# Substitutions in a minibinder against a hemerythrin domain protein

The target was the hemerythrin HHE cation binding domain protein from Actinomycetes.

Target sequence: MDQLTAFGNQLLAVHGWLREQLGRLRDAAEDGTAVDTSDLDLRAHCFAFCAALEDHHRLEDTSVFLAVVAEYPELESVVAELMRDHEQIAALLRQVRIVADALADEPSPEELRRLRNELDGLAALAESHFTYEERKLVAALDQLTGGDLAPFADPALADHVRQNNSRG

Starting minibinder sequence: SLQSFLDRMEDLLNGGNPPLATVMVIFFLEVIVDNPDGFSPEEIEKLKDFIEKHKDKFGDKYEELMAKL

Predicted structure:
Amino acid sequence: MDQLTAFGNQLLAVHGWLREQLGRLRDAAEDGTAVDTSDLDLRAHCFAFCAALEDHHRLEDTSVFLAVVAEYPELESVVAELMRDHEQIAALLRQVRIVADALADEPSPEELRRLRNELDGLAALAESHFTYEERKLVAALDQLTGGDLAPFADPALADHVRQNNSRG
Amino acid sequence: SLQSFLDRMEDLLNGGNPPLATVMVIFFLEVIVDNPDGFSPEEIEKLKDFIEKHKDKFGDKYEELMAKL
């Protein structure tokens, strides 16, 4: 876990995974009639993804961004922009939840279209946000690969390898 | 089918980000266990076996999930 290049690579890996999961959710919502959702409730899929993205942003807001600014005060304005993005994404996630909560068990074409519109807006904002964050922070995180960053890294962000060795 | 659902959950947990995958899997399981009447006793046992297999990932949610089955 304490590899010197780990934090930048961890950010890239987490964002790659989130991009993939959002893509799968958008694919599930694309079809108005032919998508087989019998194995996975589309509403549940929306809520599960929203929870994952919120958990990622909560970790960043409460630990990762604090560690970045503590080491690189010059990045404070970048972090402020990123946190503003998180607020905008949270608003879109609330809209996704509202639309998802209203879905019938067999969604109509109109319901699917509303959901797709929300997911497309979310995807556009998330992609712009991920790209900006990666461009601005990965290099800084790689430069922080000395031992001093480890005490400020949130164990949960880097902790998937260390699971279950302490309280979660 | 339940087996297809559980296979997909297993794939998700074994994928590239187990911590965030676990967040998603817990939420999917919460939806499933809220409607247990739609499952046979055999299917309920499969759900319990899956939840038990991954107990260490679920933390406090393990007991909440099992209580609904």

All structures and binding outcomes described here were predicted by computer, and none was measured in an experiment.

## Trial 1

The first substitution put leucine in place of Asn17, a binder loop residue that rested against the target's Trp17. The calculation strongly disfavored it, so the starting design remained the baseline, the best design so far. The variant could not be placed reliably on the target. Asparagine often shapes the turn into a helix, and leucine may have failed in that role just before helix 2.

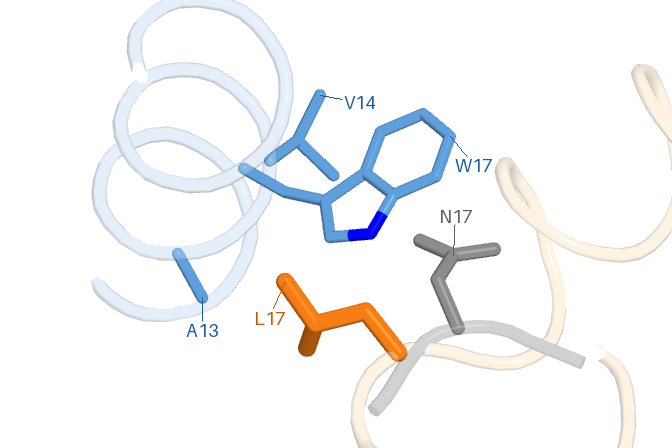
Leucine in place of binder Asn17 near target Ala13, Val14 and Trp17, with the old side chain gray, the new one orange and target residues blue. These views use one predicted model apiece and draw its polar contacts as dashes; the text counts only contacts that most of the models share.

## Trial 2

Threonine went in place of Pro18, which began the binder's helix 2 and had no steady contact with the target. This was predicted to diminish binding greatly. No convincing bound arrangement emerged, and direct contacts did not explain the loss. Proline's rigid ring may have helped set the start of the helix.

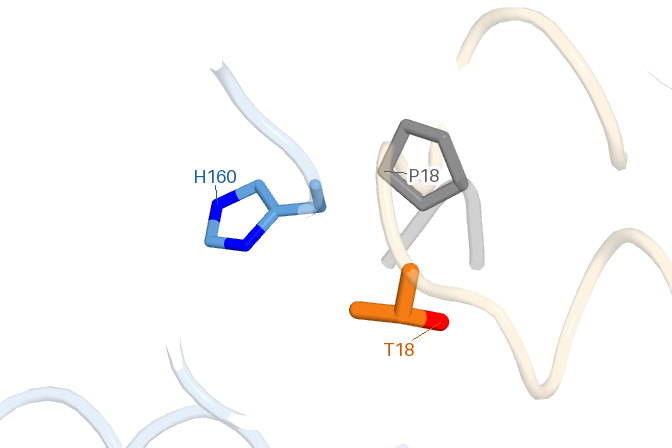
Threonine in place of binder Pro18, overlaid on the baseline pose near target His160.

## Trial 3

The binder received tryptophan in place of Gly16 and isoleucine in place of Leu20. The loop glycine had grazed target Trp17, while the helix 2 leucine had nestled against target Trp17, Leu18, Ala52 and Asp55.

By the model, this variant was far less likely to bind, and its position was uncertain. A bulky ring in the loop or a differently branched side chain on the helix could have spoiled the fit.

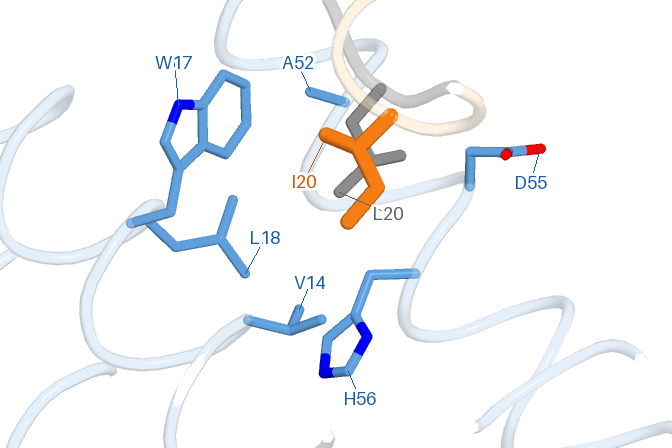
Isoleucine in place of binder Leu20 among target Trp17, Leu18, Ala52 and Asp55.

## Trial 4

Arginine in place of Ser4 was paired with methionine in place of Val23. On the binder's helix 1, the serine had only brushed target Asp39; on helix 2, the valine had lain against target Ala51.

The pair was heavily disfavored by the calculation and yielded no dependable complex. Methionine may have been too long for the space beside that alanine, though its effect could not be separated from arginine's.

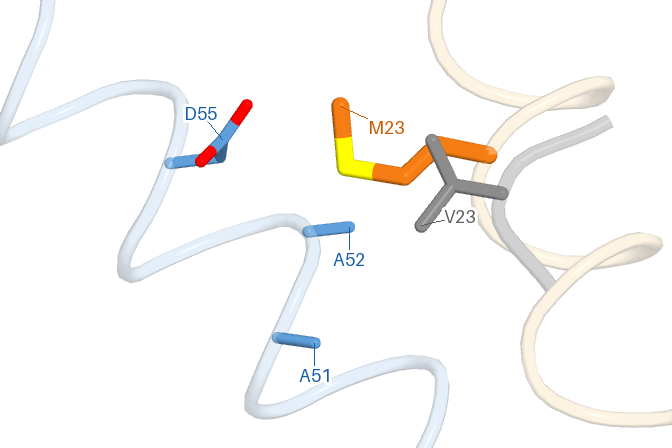
Methionine in place of binder Val23 beside target Ala51, Ala52 and Asp55.

## Trial 5

This trial put lysine in place of Leu20, the binder residue seated against target Trp17, Leu18, Ala52 and Asp55. The substitution was predicted to diminish binding sharply, and the model found no trustworthy placement. Although the aspartate offered a possible charge partner, the patch was mostly nonpolar, and burying a charge there was probably costly.

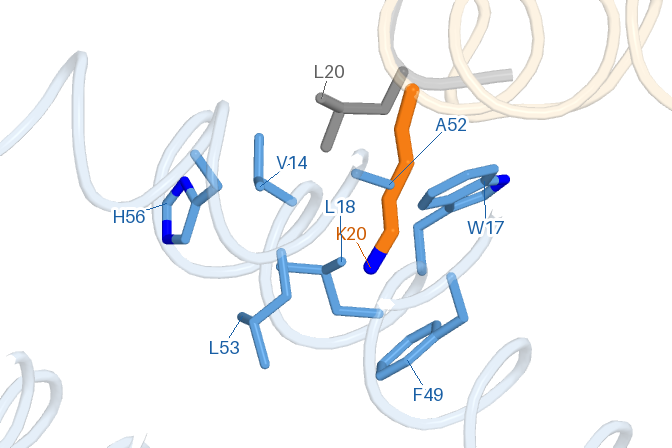
Lysine in place of binder Leu20, overlaid on the baseline pose among target Trp17, Leu18, Phe49 and Ala52.

## Trial 6

Lysine was tried in place of Gly38, a binder loop residue with no lasting target contact. The calculation favored it, and the variant became the baseline.

The lysine made no steady contact either. Elsewhere, binder Arg8 met target Ser38 and approached the similarly charged target Arg24, and binder Phe27 reached target Ala44. Binder Leu20 and Val31 lost touch with target Ala52 and Ala44, respectively. These mixed changes did not explain the gain.

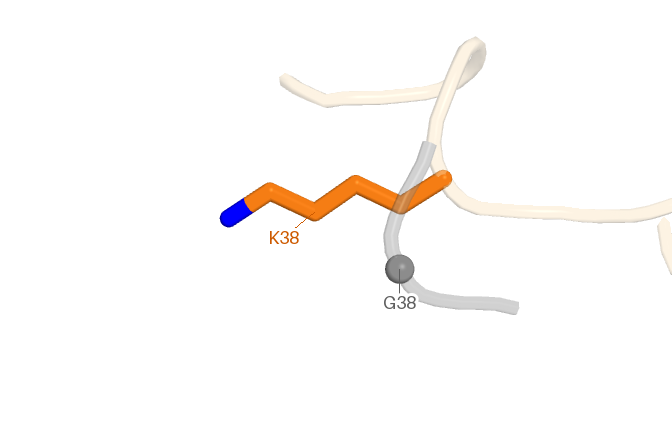
Lysine in place of binder Gly38, with no target residue near enough to show.

## Trial 7

The binder next carried phenylalanine in place of Asn17 and valine in place of Met24. Both original residues had touched target Trp17, and the methionine, on helix 2, also spanned target Ala48 and Ala52.

Binding became much less likely, by the model, with no reliable pose to inspect. Valine may have lacked methionine's reach, or phenylalanine may have disturbed the loop, as suspected for leucine at that position.

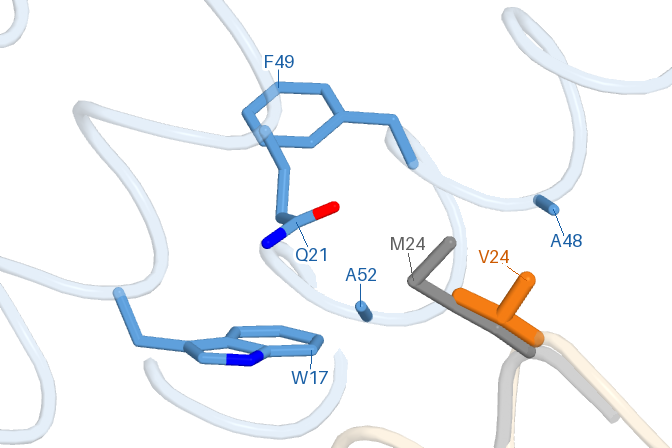
Valine in place of binder Met24, overlaid on the baseline pose near target Trp17, Ala48, Phe49 and Ala52.

## Trial 8

Two neighbors on the binder's helix 2 changed, with valine in place of Phe27 and tyrosine in place of Phe28. The first ring had covered target Ala44, Phe47 and Ala48, and the second target Leu40, Ala44, His45 and Ala48.

Together they were predicted to boost binding greatly, and both joined Lys38 in the baseline. The valine kept contact with target Phe47 and Ala48, and the tyrosine with target Ala44, His45 and Ala48. Binder Leu20 regained target Ala52, and binder Val31 regained target Ala44. Less bulk at position 27 may have let the helix settle, while tyrosine added a group capable of hydrogen bonding, but neither could be credited alone.

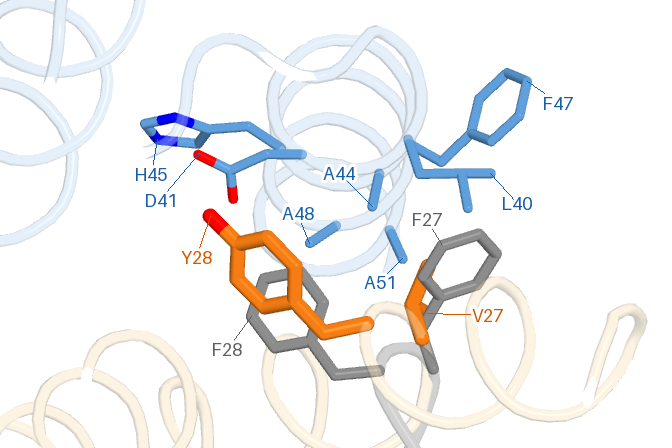
Valine in place of binder Phe27 and tyrosine in place of binder Phe28, facing target Asp41, Ala44, His45, Phe47 and Ala48.

## Trial 9

Isoleucine in place of Gly16, in the binder's loop, came with valine in place of Ala21, on helix 2. Each old residue had only skimmed target Trp17.

Predicted binding was about the same, so the baseline stood. The binder shifted, bringing the isoleucine against target Ala156 and Leu157 and the valine against target Trp17. However, binder Asn17 left target Trp17 and binder Leu20 left target Leu18, so gains and losses may have cancelled.

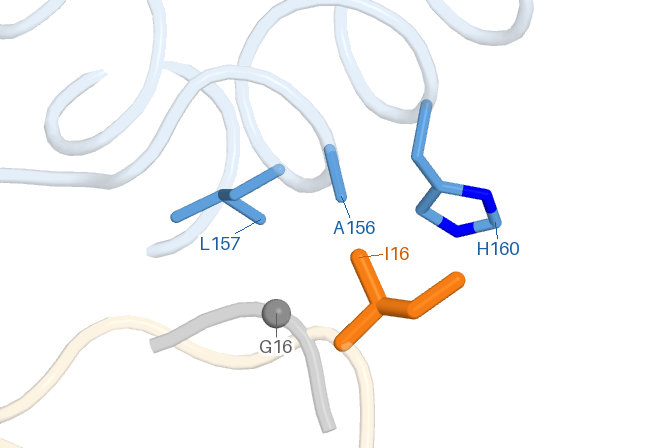
Isoleucine in place of binder Gly16 near target Ala156, Leu157 and His160, with the old binder overlaid on the new pose.

## Trial 10

This trial combined histidine in place of Phe5 with tyrosine in place of Leu20. In the baseline, the binder's helix 1 phenylalanine had no consistent partner, while the leucine met target Trp17, Leu18, Ala52 and Asp55.

The calculation disfavored the combination. In a shifted pose, the histidine hydrogen-bonded to target Asp41, and the tyrosine reached target Val14 and His56 but lacked leucine's contact with target Leu18. Binder Asn17 also gained a hydrogen bond to target Trp17. These additions may not have repaid a poorer fit at position 20, although neither substitution was tested alone.

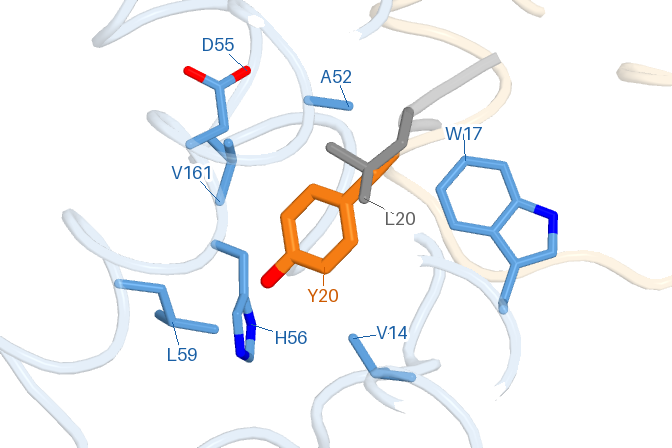
Tyrosine in place of binder Leu20 among target Val14, Trp17, Ala52, Asp55 and His56.

## Trial 11

Glutamate went in place of Asp11, a residue on the binder's helix 1 without a regular target contact. The model rated the variant about as likely to bind, and it was not kept. Binder Val31 picked up target Leu40, but the glutamate preserved the charge and still found no partner, which probably explained the indifference.

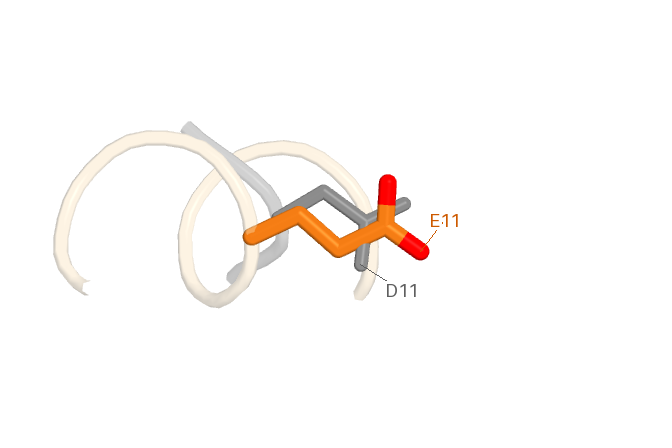
Glutamate in place of binder Asp11, with no target residue within drawing range.

## Trial 12

Methionine was put in place of Phe5, whose ring on the binder's helix 1 still lacked a steady contact. This was predicted to boost binding, and Met5 entered the baseline.

The methionine lay against target Asp41, and binder Tyr28 gained a hydrogen bond to that aspartate's backbone. Binder Arg8 also met target His45, and binder Val27 reached target Ala51. A flexible chain plausibly fitted where a rigid ring could not, letting both helices sit more snugly.

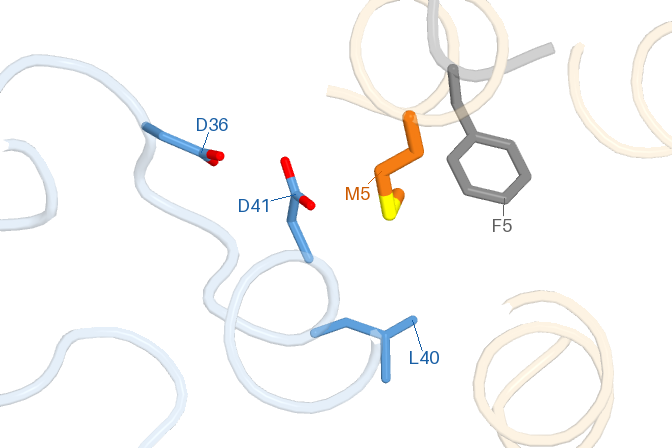
Methionine in place of binder Phe5 near target Asp36, Leu40 and Asp41.

## Trial 13

The binder took arginine in place of Ala21, a small helix 2 residue that now pressed against target Trp17. By the model, the result was far less likely to bind.

Arginine still touched the tryptophan, but the binder moved, and its Arg8, Asn17 and Met24 lost target His45, Trp17 and Phe49, respectively. Since valine had been tolerated here alongside another substitution, the likely problem was arginine's length or charge.

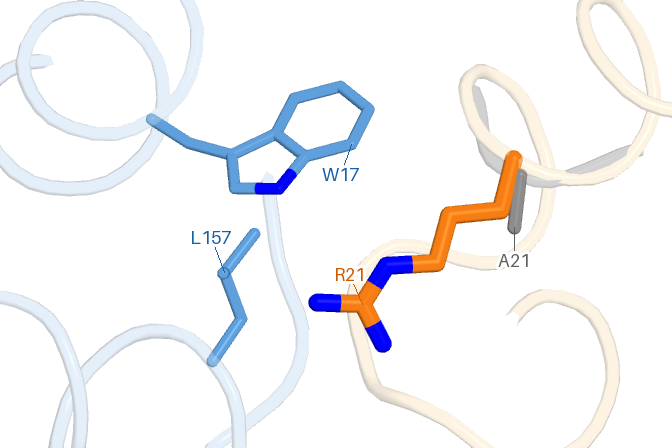
Arginine in place of binder Ala21 near target Trp17 and Leu157, with the old binder overlaid on the new pose.

## Trial 14

Tyrosine in place of Ser1 accompanied tryptophan in place of Val27. The serine at the binder's tip had lightly touched target Asp36, and the valine had sat against target Phe47, Ala48 and Ala51.

The pair was predicted to diminish binding. The tyrosine leaned on target Ser38 and hydrogen-bonded to it, while the tryptophan kept both alanines but lost target Phe47. As in trial 8, this suggested that position 27 suited a compact side chain, though a second substitution again clouded the comparison.

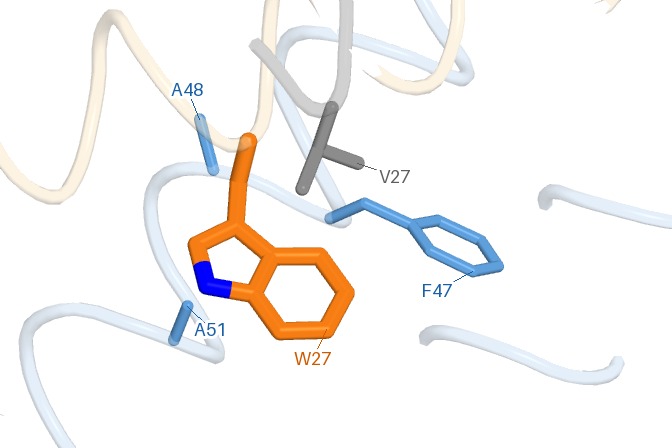
Tryptophan in place of binder Val27 facing target Phe47, Ala48 and Ala51.

## Trial 15

Methionine was tried in place of Asn35, a binder loop residue lying against target Leu40. The calculation had no clear preference, and the baseline held.

Methionine kept that contact. Binder Lys38 also reached the leucine and drew away from the positive charge of target Arg43, but binder Tyr28 lost its hydrogen bond to the backbone of target Asp41. The exchange may have been roughly even.

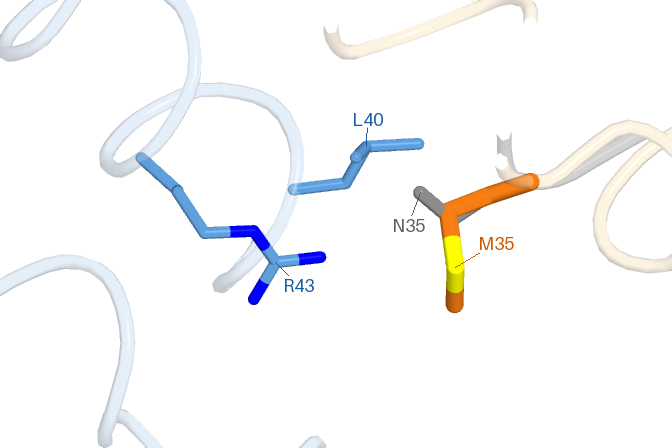
Methionine in place of binder Asn35 beside target Leu40 and Arg43.

## Trial 16

Phenylalanine went in place of Arg8, which reached from the binder's helix 1 to form a salt bridge with target Asp41 and touch target His45. Predicted binding hardly changed, so arginine stayed.

The ring rested against target Arg24 and His45, and binder Lys38 met target Leu40. The salt bridge disappeared, as did the hydrogen bond from binder Tyr28 to the target backbone. New packing apparently made up for the lost polar interactions.

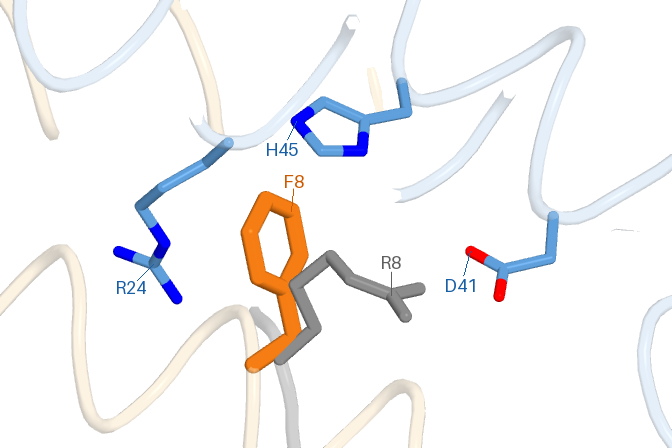
Phenylalanine in place of binder Arg8 near target Arg24, Asp41 and His45.

## The overall best design

The variant from trial 12 ranked highest and was, by the model, far more likely to bind than the starting design. It carried methionine in place of Phe5, valine in place of Phe27, tyrosine in place of Phe28 and lysine in place of Gly38.

Final sequence: SLQSMLDRMEDLLNGGNPPLATVMVIVYLEVIVDNPDKFSPEEIEKLKDFIEKHKDKFGDKYEELMAKL

Its interface was predicted with confidence. Binder Tyr28 hydrogen-bonded to both the backbone and side chain of target Asp41. Binder Lys38, which had no steady partner when introduced, formed a salt bridge with target Asp105, though it also lay near the like charge of target Arg43.

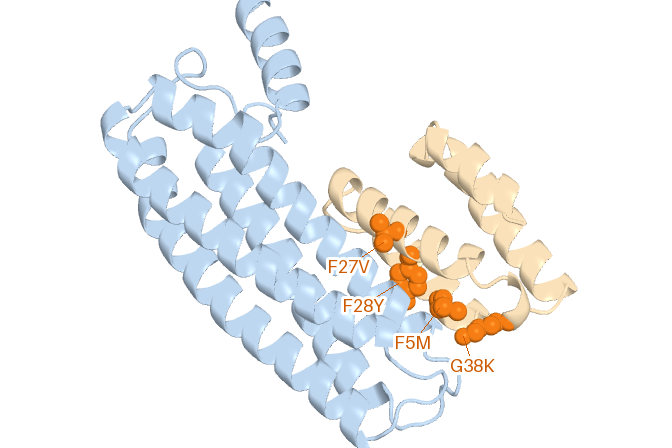
The whole final complex, with the target pale blue, the binder pale orange and side chains that differ from the start as orange spheres.

## What this target wanted from a binder

The predictions favored a largely nonpolar helix laid across the target's Trp17 and the surface formed by its Ala44, Phe47, Ala48, Ala51 and Ala52. Binder Leu20 and Met24 supplied reach, while compact Ala21, Val23, Val27 and Val31 probably allowed a close approach. Around target Asp41, the favored binder offered a flexible Met5 and a hydrogen-bonding Tyr28, and at binder position 38 lysine was preferred to glycine. Binder positions 8, 11 and 35 each tolerated the one alternative tried.

The clearest things to avoid in the binder, each strongly disfavored on its own, were lysine at position 20, arginine at 21, leucine in place of Asn17 and threonine in place of Pro18. The calculation also disfavored variants with isoleucine or tyrosine at 20, methionine at 23, valine at 24 or a large ring at 27, although that evidence came only from paired substitutions. Overall, the predictions appeared to reward a well-seated helix 2 more than extra contacts around its edges.